Q: An asparagine sits in a loop at the binding site, near a phenylalanine and a helix. It belongs to the target, a Burkholderiales protein of the polyketide cyclase / dehydrase and lipid transport family.

The target sequence is: MAYFSHSILLNVGADKAWDALRDVGNLHTRLVRGFVVECEFDGSARLLTFANGVRTTERIVAISESNRRVSWSAISERIAHHNASAQVVPEGPGSCRFIWSVDVLPDSIAPSIEAMVQAGLQSIKLTLEQEGAV

The starting binder is a nanobody: QVQLQESGGGLVQAGGSLRLSCAASGRTISNFDMAWFRQTPGKEREFVAAIYSAVNLILYADSVKGRLTISRGNAKNTVSLQMNVLKPDDTAVYYCAAFDVSDYFGPPYWGQGTQVTVSS

Predicted structure:
């Protein structure tokens, strides 16, 4: 499967979730604490170190304030094509839905990336719903 | 190059417990991030829980938090899923998955699955 999309309900307001998502150079402290442990951002691309030691470069493609959406592309020798987006959609007072969508080639790596996305969504929920989270 | 075999599935009454085990052979699980997924007929495979090899990071799907516990036994080269307070909605085939940290974007290794059936 070359396309998938997953979402999770967050018990925080859309503005809080968006403020964390749009701060693309600080995802390791603000969005996915413990899942990503380092982030080096140069203004256009971020070099991430995941908790398992994997390092990945992600080029930031777009940040849309009006749509509360960020898109990026992961770069790796195993990836022929990758585009991902994250979007925050309000779902009532004090809650929102965080939607993470991916287009990827080849099909053979899609299950691994999908598993990372699903785990990442859980980390986002833990990070944003914790007292003191920024 | 790693083979995974699940065990511990079966029929249980609602509110009951089961412990699933995933035995790995061929390589040690210390080089893998380990996860459990589940699938019901006609639905997409659903993430359940993951445990990361190099750090003390454990993640759960919302639908199972507080009821299911993933753990790793490196000495036995196994990963386990303790399932408590089971509900009919937990009925599924449960799959163990291994993601090689040295080839993380490669295809995962999957077990054959074990059936869990929760009767009301």
């Amino acid at each position: 499967m070359a396309y998938f999309s997953h979402s999770i309900l967050l018990n925080v307001g859309a503005d809080k979730a968006w403020d964390a998502l749009r701060d693309v150079g600080n995802l390791h402290t603000r969005l996915v604490r413990g899942f990503v442990v380092e982030c080096e951002f140069d203004g256009s691309a971020r070099l991430l170190t995941f908790a398992n030691g994997v390092r990945t470069t992600e080029r930031i493609v777009a940040i849309s304030e009006s749509n509360r959406r960020v898109s990026w592309s992961a770069i790796s020798e195993r990836i022929a094509h990758h585009n991902a987006s994250a979007q925050v959609v309000p779902e009532g007072p004090g809650s929102c839905r965080f939607i993470w969508s991916v287009d990827v080639l080849p099909d053979s790596i899609a299950p691994s990336i999908e598993a990372m996305v699903q785990a990442g969504l859980q980390s986002i929920k833990l990070t944003l719903e914790q007292e003191g989270a920024v | 190059q790693v083979q995974l075999q699940e065990s511990g599935g079966g029929l249980v009454q609602a509110g009951g417990s089961l412990r699933l085990s995933c035995a790995a052979s061929g390589r040690t699980i210390s080089n893998f991030d380990m996860a459990w997924f589940r699938q019901t007929p006609g639905k997409e495979r659903e993430f359940v829980a993951a445990i990361y090899s190099a750090v003390n990071l454990i993640l759960y799907a919302d639908s199972v938090k507080g009821r299911l516990t993933i753990s790793r036994g490196n000495a036995k080269n196994t990963v386990s899923l303790q399932m408590n307070v089971l509900k009919p909605d937990d009925t599924a085939v449960y799959y163990c998955a291994a993601f090689d940290v040295s080839d993380y974007f490669g295809p995962p290794y999957w077990g054959q699955g074990t059936q869990v059936t929760v009767s009301s």

How do they meet?

A: All structures and binding outcomes here are computed predictions, not experimental measurements. Numbering is sequential along each chain, not an antibody scheme. That asparagine, target Asn52, hydrogen bonds with binder Asp33 in CDR1, the first binding loop. CDR2 covers target Phe35, while CDR3 and the framework lie along the helix.

Q: Does the binder's Phe99 to Asn variant outperform the starting design at binding?

A: No, it is predicted to underperform. In CDR3, Phe99 rests against target Ser112 and Ala115. With Asn there is no reliable pose to inspect, but a small polar amide probably cannot replace the ring's packing. The start remains the running best.

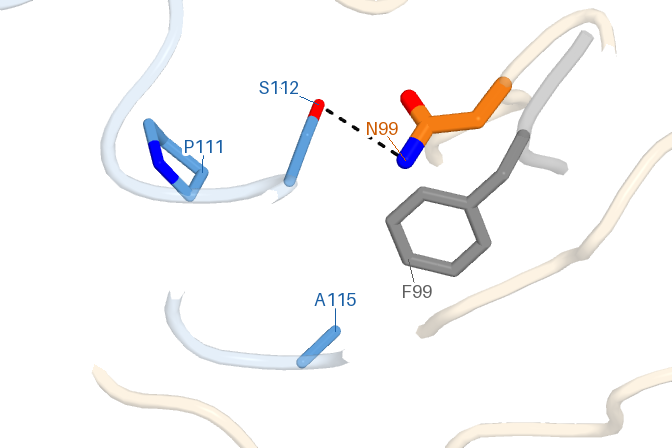
Phe99 to Asn, with the old side chain gray, the new one orange, and target Pro111, Ser112 and Ala115 blue. The close-ups each come from a single predicted structure, whose polar contacts are dashed; some don't hold up in repeat predictions, and the text doesn't count them.

Q: Does Tyr52 to Phe with Val55 to Thr, both in CDR2, sacrifice binding strength?

A: No, predicted strength improves greatly, and both carry forward. Binder Phe52 keeps target Phe35 and adds target Asn52 and Met116, while Thr55 touches target Ala51 as Val did. Shedding the ring's hydroxyl may suit this greasy patch, but the trial cannot credit either mutation alone.

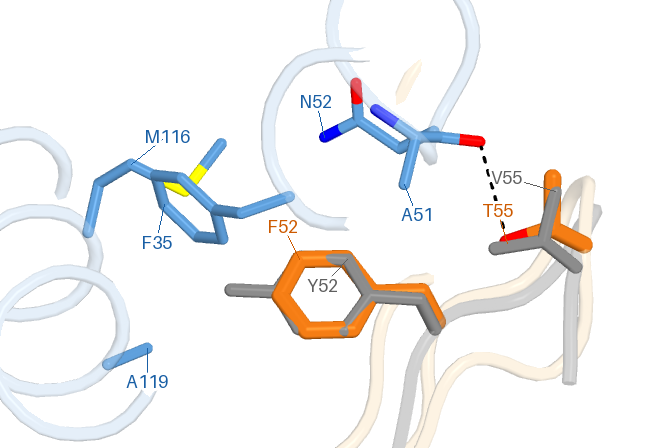
Tyr52 to Phe and Val55 to Thr, with target Phe35, Ala51, Asn52 and Met116.

Q: What does Phe52 to Glu mean for target engagement?

A: Probably much weaker engagement. Glu gives up target Phe35 and Met116, only grazes target Asn52 and Ala119, and the binder shifts. A charge seems ill suited to these nonpolar neighbors.

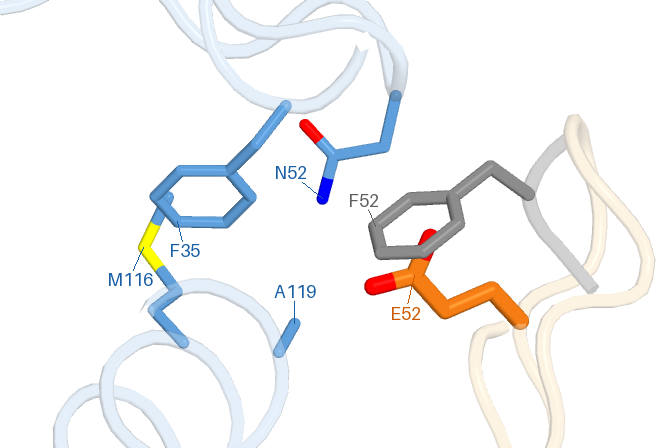
Phe52 to Glu, with target Phe35, Asn52, Met116 and Ala119.

Q: Does Asp33 to Glu reduce how well the binder holds on?

A: Yes, the predicted hold is sharply reduced. Glu still touches target Asn52 but loses the hydrogen bond, and CDR2 loses some packing. The charge is unchanged, so the extra carbon probably misplaces the carboxylate.

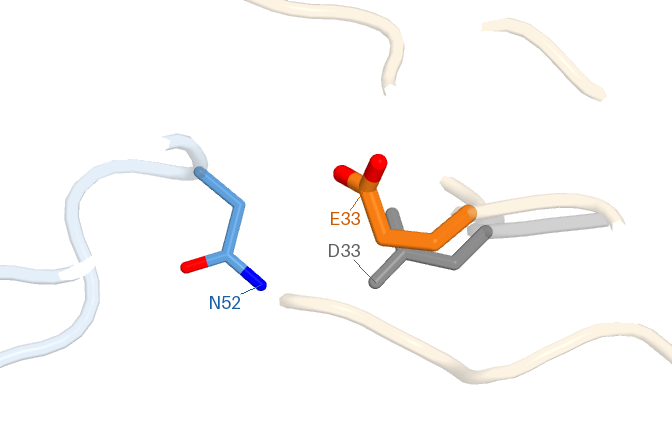
Asp33 to Glu, with target Asn52.

Q: Could Thr55 to Ile give a tighter hold?

A: No, the modelled hold is looser. Both touch target Ala51, but with Ile the binder repositions and its Asp33 stops packing against target Asn52. Added bulk or the missing hydroxyl may be responsible.

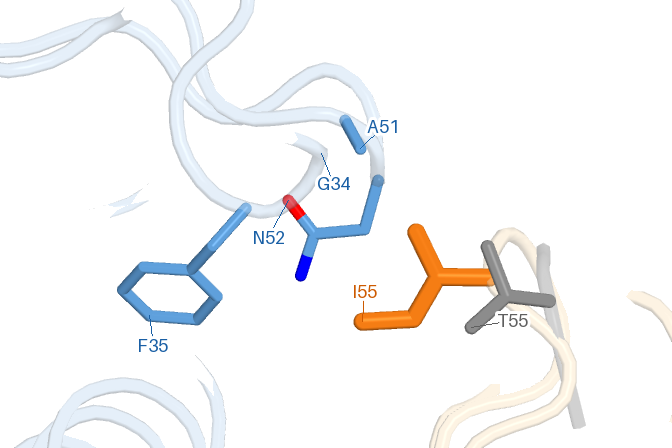
Thr55 to Ile, the old binder overlaid on the new pose, with target Gly34, Phe35, Ala51 and Asn52.

Q: Does the Ser53 to Ala variant outperform the running best?

A: Yes, it is predicted to bind better, and it becomes the running best. At this CDR2 position Ser brushes target Asn52, and Ala brushes target Ala51 too. Such faint contacts do not explain the gain.

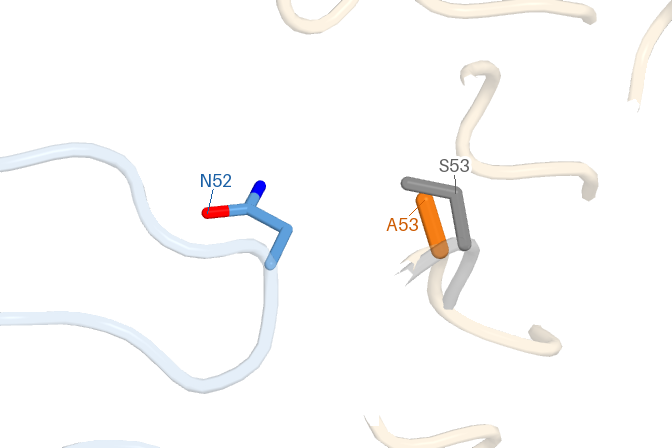
Ser53 to Ala, with target Asn52.

Q: Does Ala53 to Pro with Val101 to Thr sacrifice binding strength?

A: Yes, much predicted strength is lost. Pro53 makes no lasting target contact, while Thr101 in CDR3 meets target Asn52 as Val did. The running best's hydrogen bond from Thr55 to the backbone of target Ala51 disappears. Proline may distort CDR2, though either mutation could be at fault.

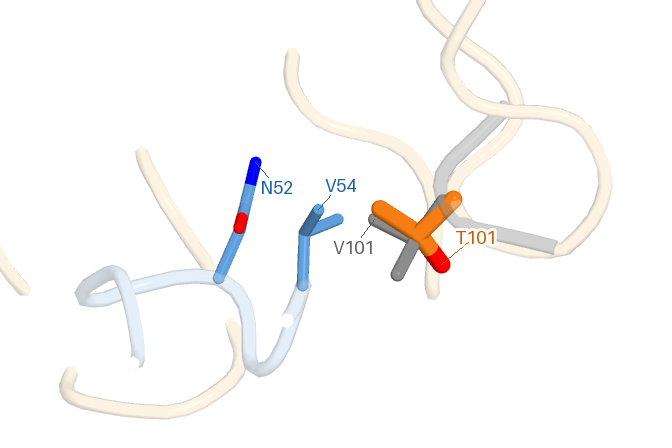
Val101 to Thr, with target Asn52 and Val54.

Q: What is the expected consequence of Ala53 to Leu for engagement?

A: Probably far weaker engagement. Ala's light touch on target Ala51 and Asn52 gives way to no steady contact, and binder Thr55 again loses its hydrogen bond. The branched side chain may disturb the loop's shape.

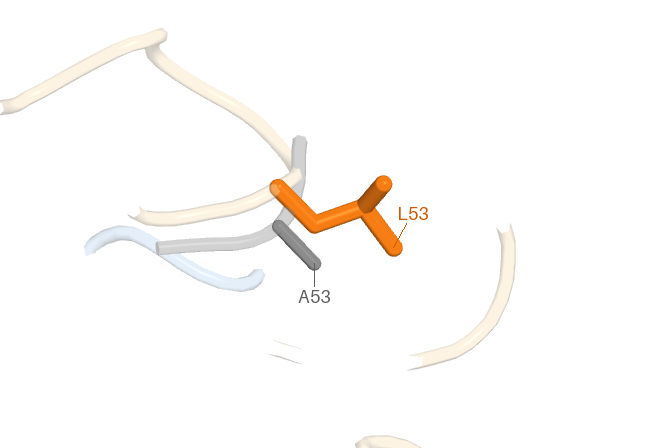
Ala53 to Leu, with no target residue near enough to draw.

Q: Does Ala53 to Arg with Tyr104 to Phe reduce the hold?

A: No, the computed hold is about the same, and neither is adopted. Arg53 hydrogen bonds to the backbone of target Asn52, perhaps making up for binder Thr55's bond, which is lost. In CDR3, Phe104 lies against target Val54 and Met116, as Tyr did.

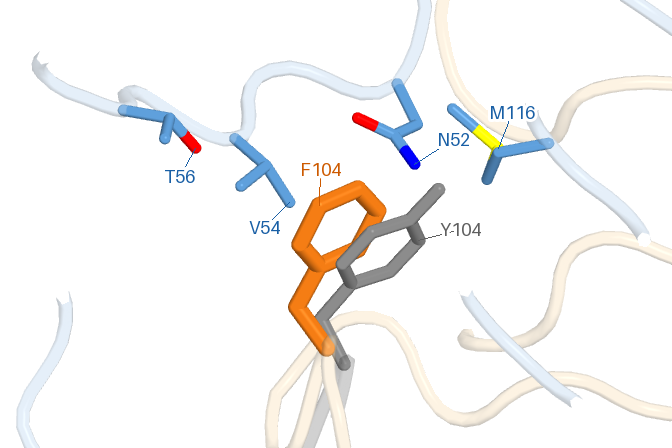
Tyr104 to Phe, with target Asn52, Val54, Thr56 and Met116.

Q: Could Phe52 to Trp with Thr55 to Ala tighten the hold?

A: No, the predicted hold is far looser. Trp keeps target Phe35 and reaches target Ala51, Asn52 and Ala119, but leaves target Met116 as the pose moves. Ala55 loses the hydrogen bond and scarcely reaches target Ala51. An oversized ring, the lost hydroxyl or both could explain it.

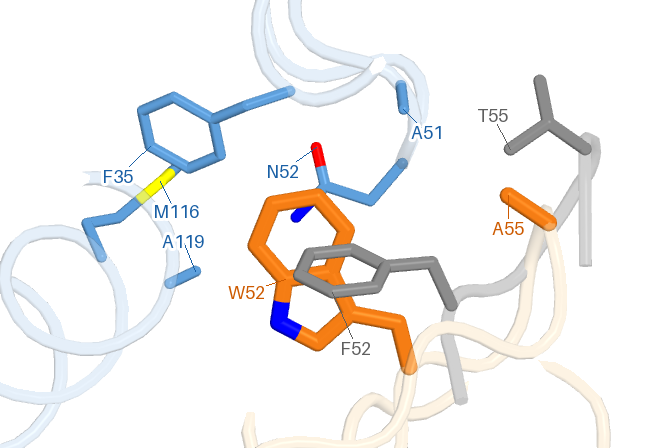
Phe52 to Trp and Thr55 to Ala, with target Phe35, Ala51, Asn52, Met116 and Ala119.

Q: Does the Pro108 to Phe variant outperform the running best?

A: No, it is predicted to underperform badly. Pro108 in CDR3 sits against target Pro111, and the variant cannot be placed with confidence. Proline's compact, rigid ring may set a loop shape that Phe cannot keep.

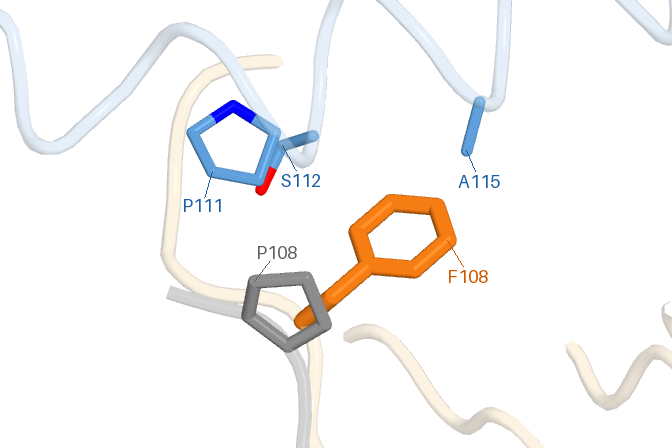
Pro108 to Phe, with target Pro111, Ser112 and Ala115.

Q: Does Phe52 to Leu sacrifice binding strength?

A: Yes, predicted strength falls steeply. Phe reaches target Phe35 and Met116, whereas Leu holds no consistent contact. Binder Phe47 also loses target Ala119 and Gln122, and binder Thr55 loses its hydrogen bond. Being hydrophobic seems insufficient without the ring's shape and reach.

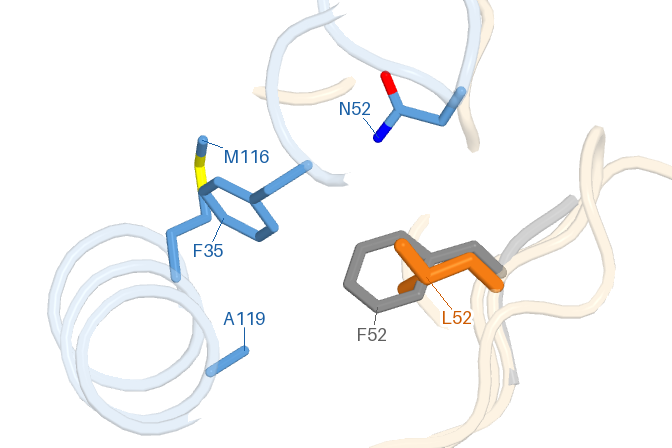
Phe52 to Leu, with target Phe35, Asn52, Met116 and Ala119.

Q: What should Ala54 to Thr do to engagement?

A: Probably little, so Ala stays. This CDR2 residue touches target Asn52 either way, and Thr adds a hydrogen bond to its backbone. That bond may only repay the cost of stripping water from the hydroxyl.

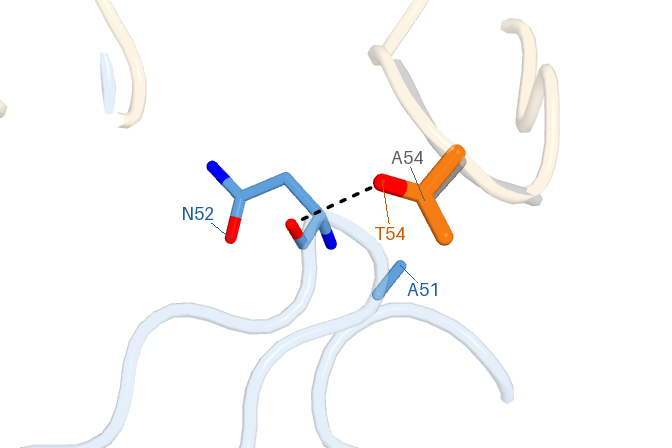
Ala54 to Thr, with target Ala51 and Asn52.

Q: Does Asp103 to Tyr reduce the hold?

A: No, the modelled hold is essentially unaffected, and Asp stays. This CDR3 residue trades a salt bridge with target Arg78 for packing against it. The charge pair appears replaceable, at least by this ring.

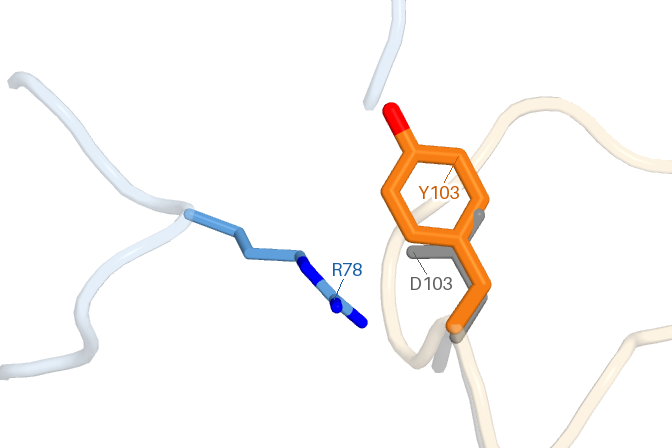
Asp103 to Tyr, with target Arg78.

Q: Could Asp33 to Glu with Phe99 to Tyr give a tighter hold?

A: No, a much looser one is predicted. Asp33 bonds to target Asn52 and Phe99 meets target Ser112 and Ala115, but the variant has no trustworthy pose for comparison. Glu33 is already harmful alone, so Tyr99's share is unknown.

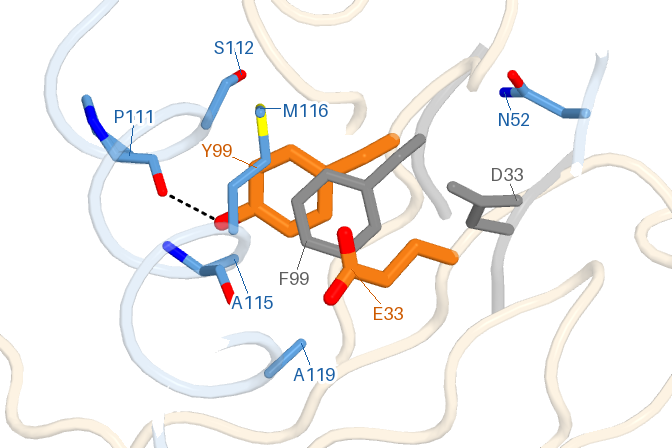
Asp33 to Glu and Phe99 to Tyr, with target Asn52, Ser112, Ala115 and Met116.

Q: Does the Val101 to Leu variant outperform the running best?

A: No, its predicted binding is weaker. Both side chains touch target Asn52, but with Leu, binder Thr55 loses its bond to target Ala51. The longer side chain may crowd that target loop.

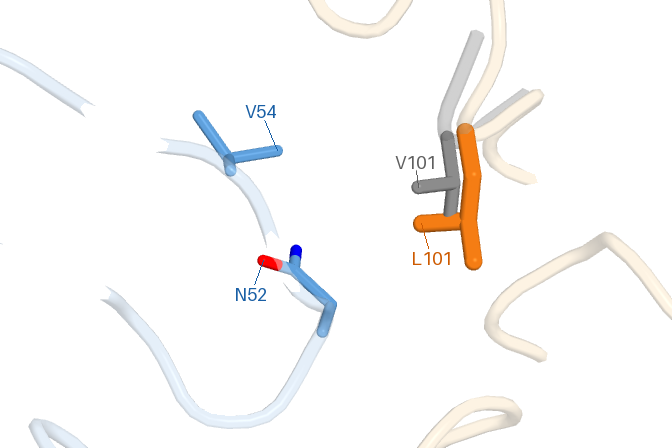
Val101 to Leu, with target Asn52 and Val54.

Q: Does Tyr104 to Phe alone sacrifice binding strength?

A: No, predicted strength improves, and the mutation is kept. The ring still meets target Val54 and Met116, while binder Phe52 gains target Ala119 and binder Leu59 loses target Phe35. These nonpolar partners plausibly prefer a ring without a hydroxyl. Arg53 apparently cancels this benefit in the earlier pairing.

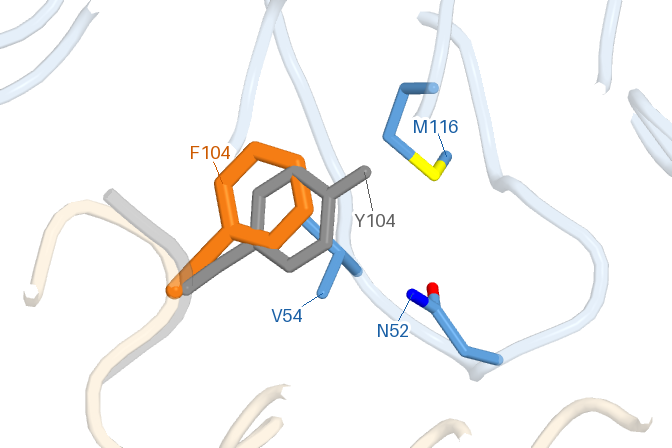
Tyr104 to Phe, with target Asn52, Val54 and Met116.

Q: Which design is best overall?

A: The one carrying Tyr52 to Phe, Ser53 to Ala, Val55 to Thr and Tyr104 to Phe. It is predicted to bind far better than the start, with a confidently modelled interface.

Its sequence is: QVQLQESGGGLVQAGGSLRLSCAASGRTISNFDMAWFRQTPGKEREFVAAIFAATNLILYADSVKGRLTISRGNAKNTVSLQMNVLKPDDTAVYYCAAFDVSDFFGPPYWGQGTQVTVSS

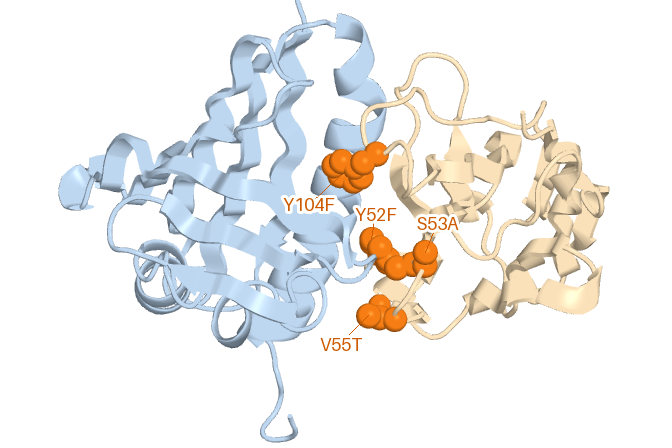
The final complex, target pale blue and binder pale orange, with side chains changed from the start as orange spheres.

Q: What does this target want from a binder?

A: The predictions favor plain phenyl rings on the nonpolar patch formed by target Phe35, Val54 and Met116, supplied by binder Phe52 and Phe104. Around target Ala51 and Asn52, they favor compact binder residues: Asp33 and Thr55 for hydrogen bonds, with Ala53 and Val101 alongside. Against the target helix, they favor keeping binder Phe99 and Pro108. There is more freedom at binder position 54, which accepts Ala or Thr, and at 103, which accepts Asp or Tyr.

They disfavor lengthening the binder's side chains to Glu33, Leu53, Ile55 or Leu101, replacing its rings with Glu52, Leu52 or Asn99, and putting Phe at 108. Close fit appears to count for more than simply adding bulk or another hydrogen bond.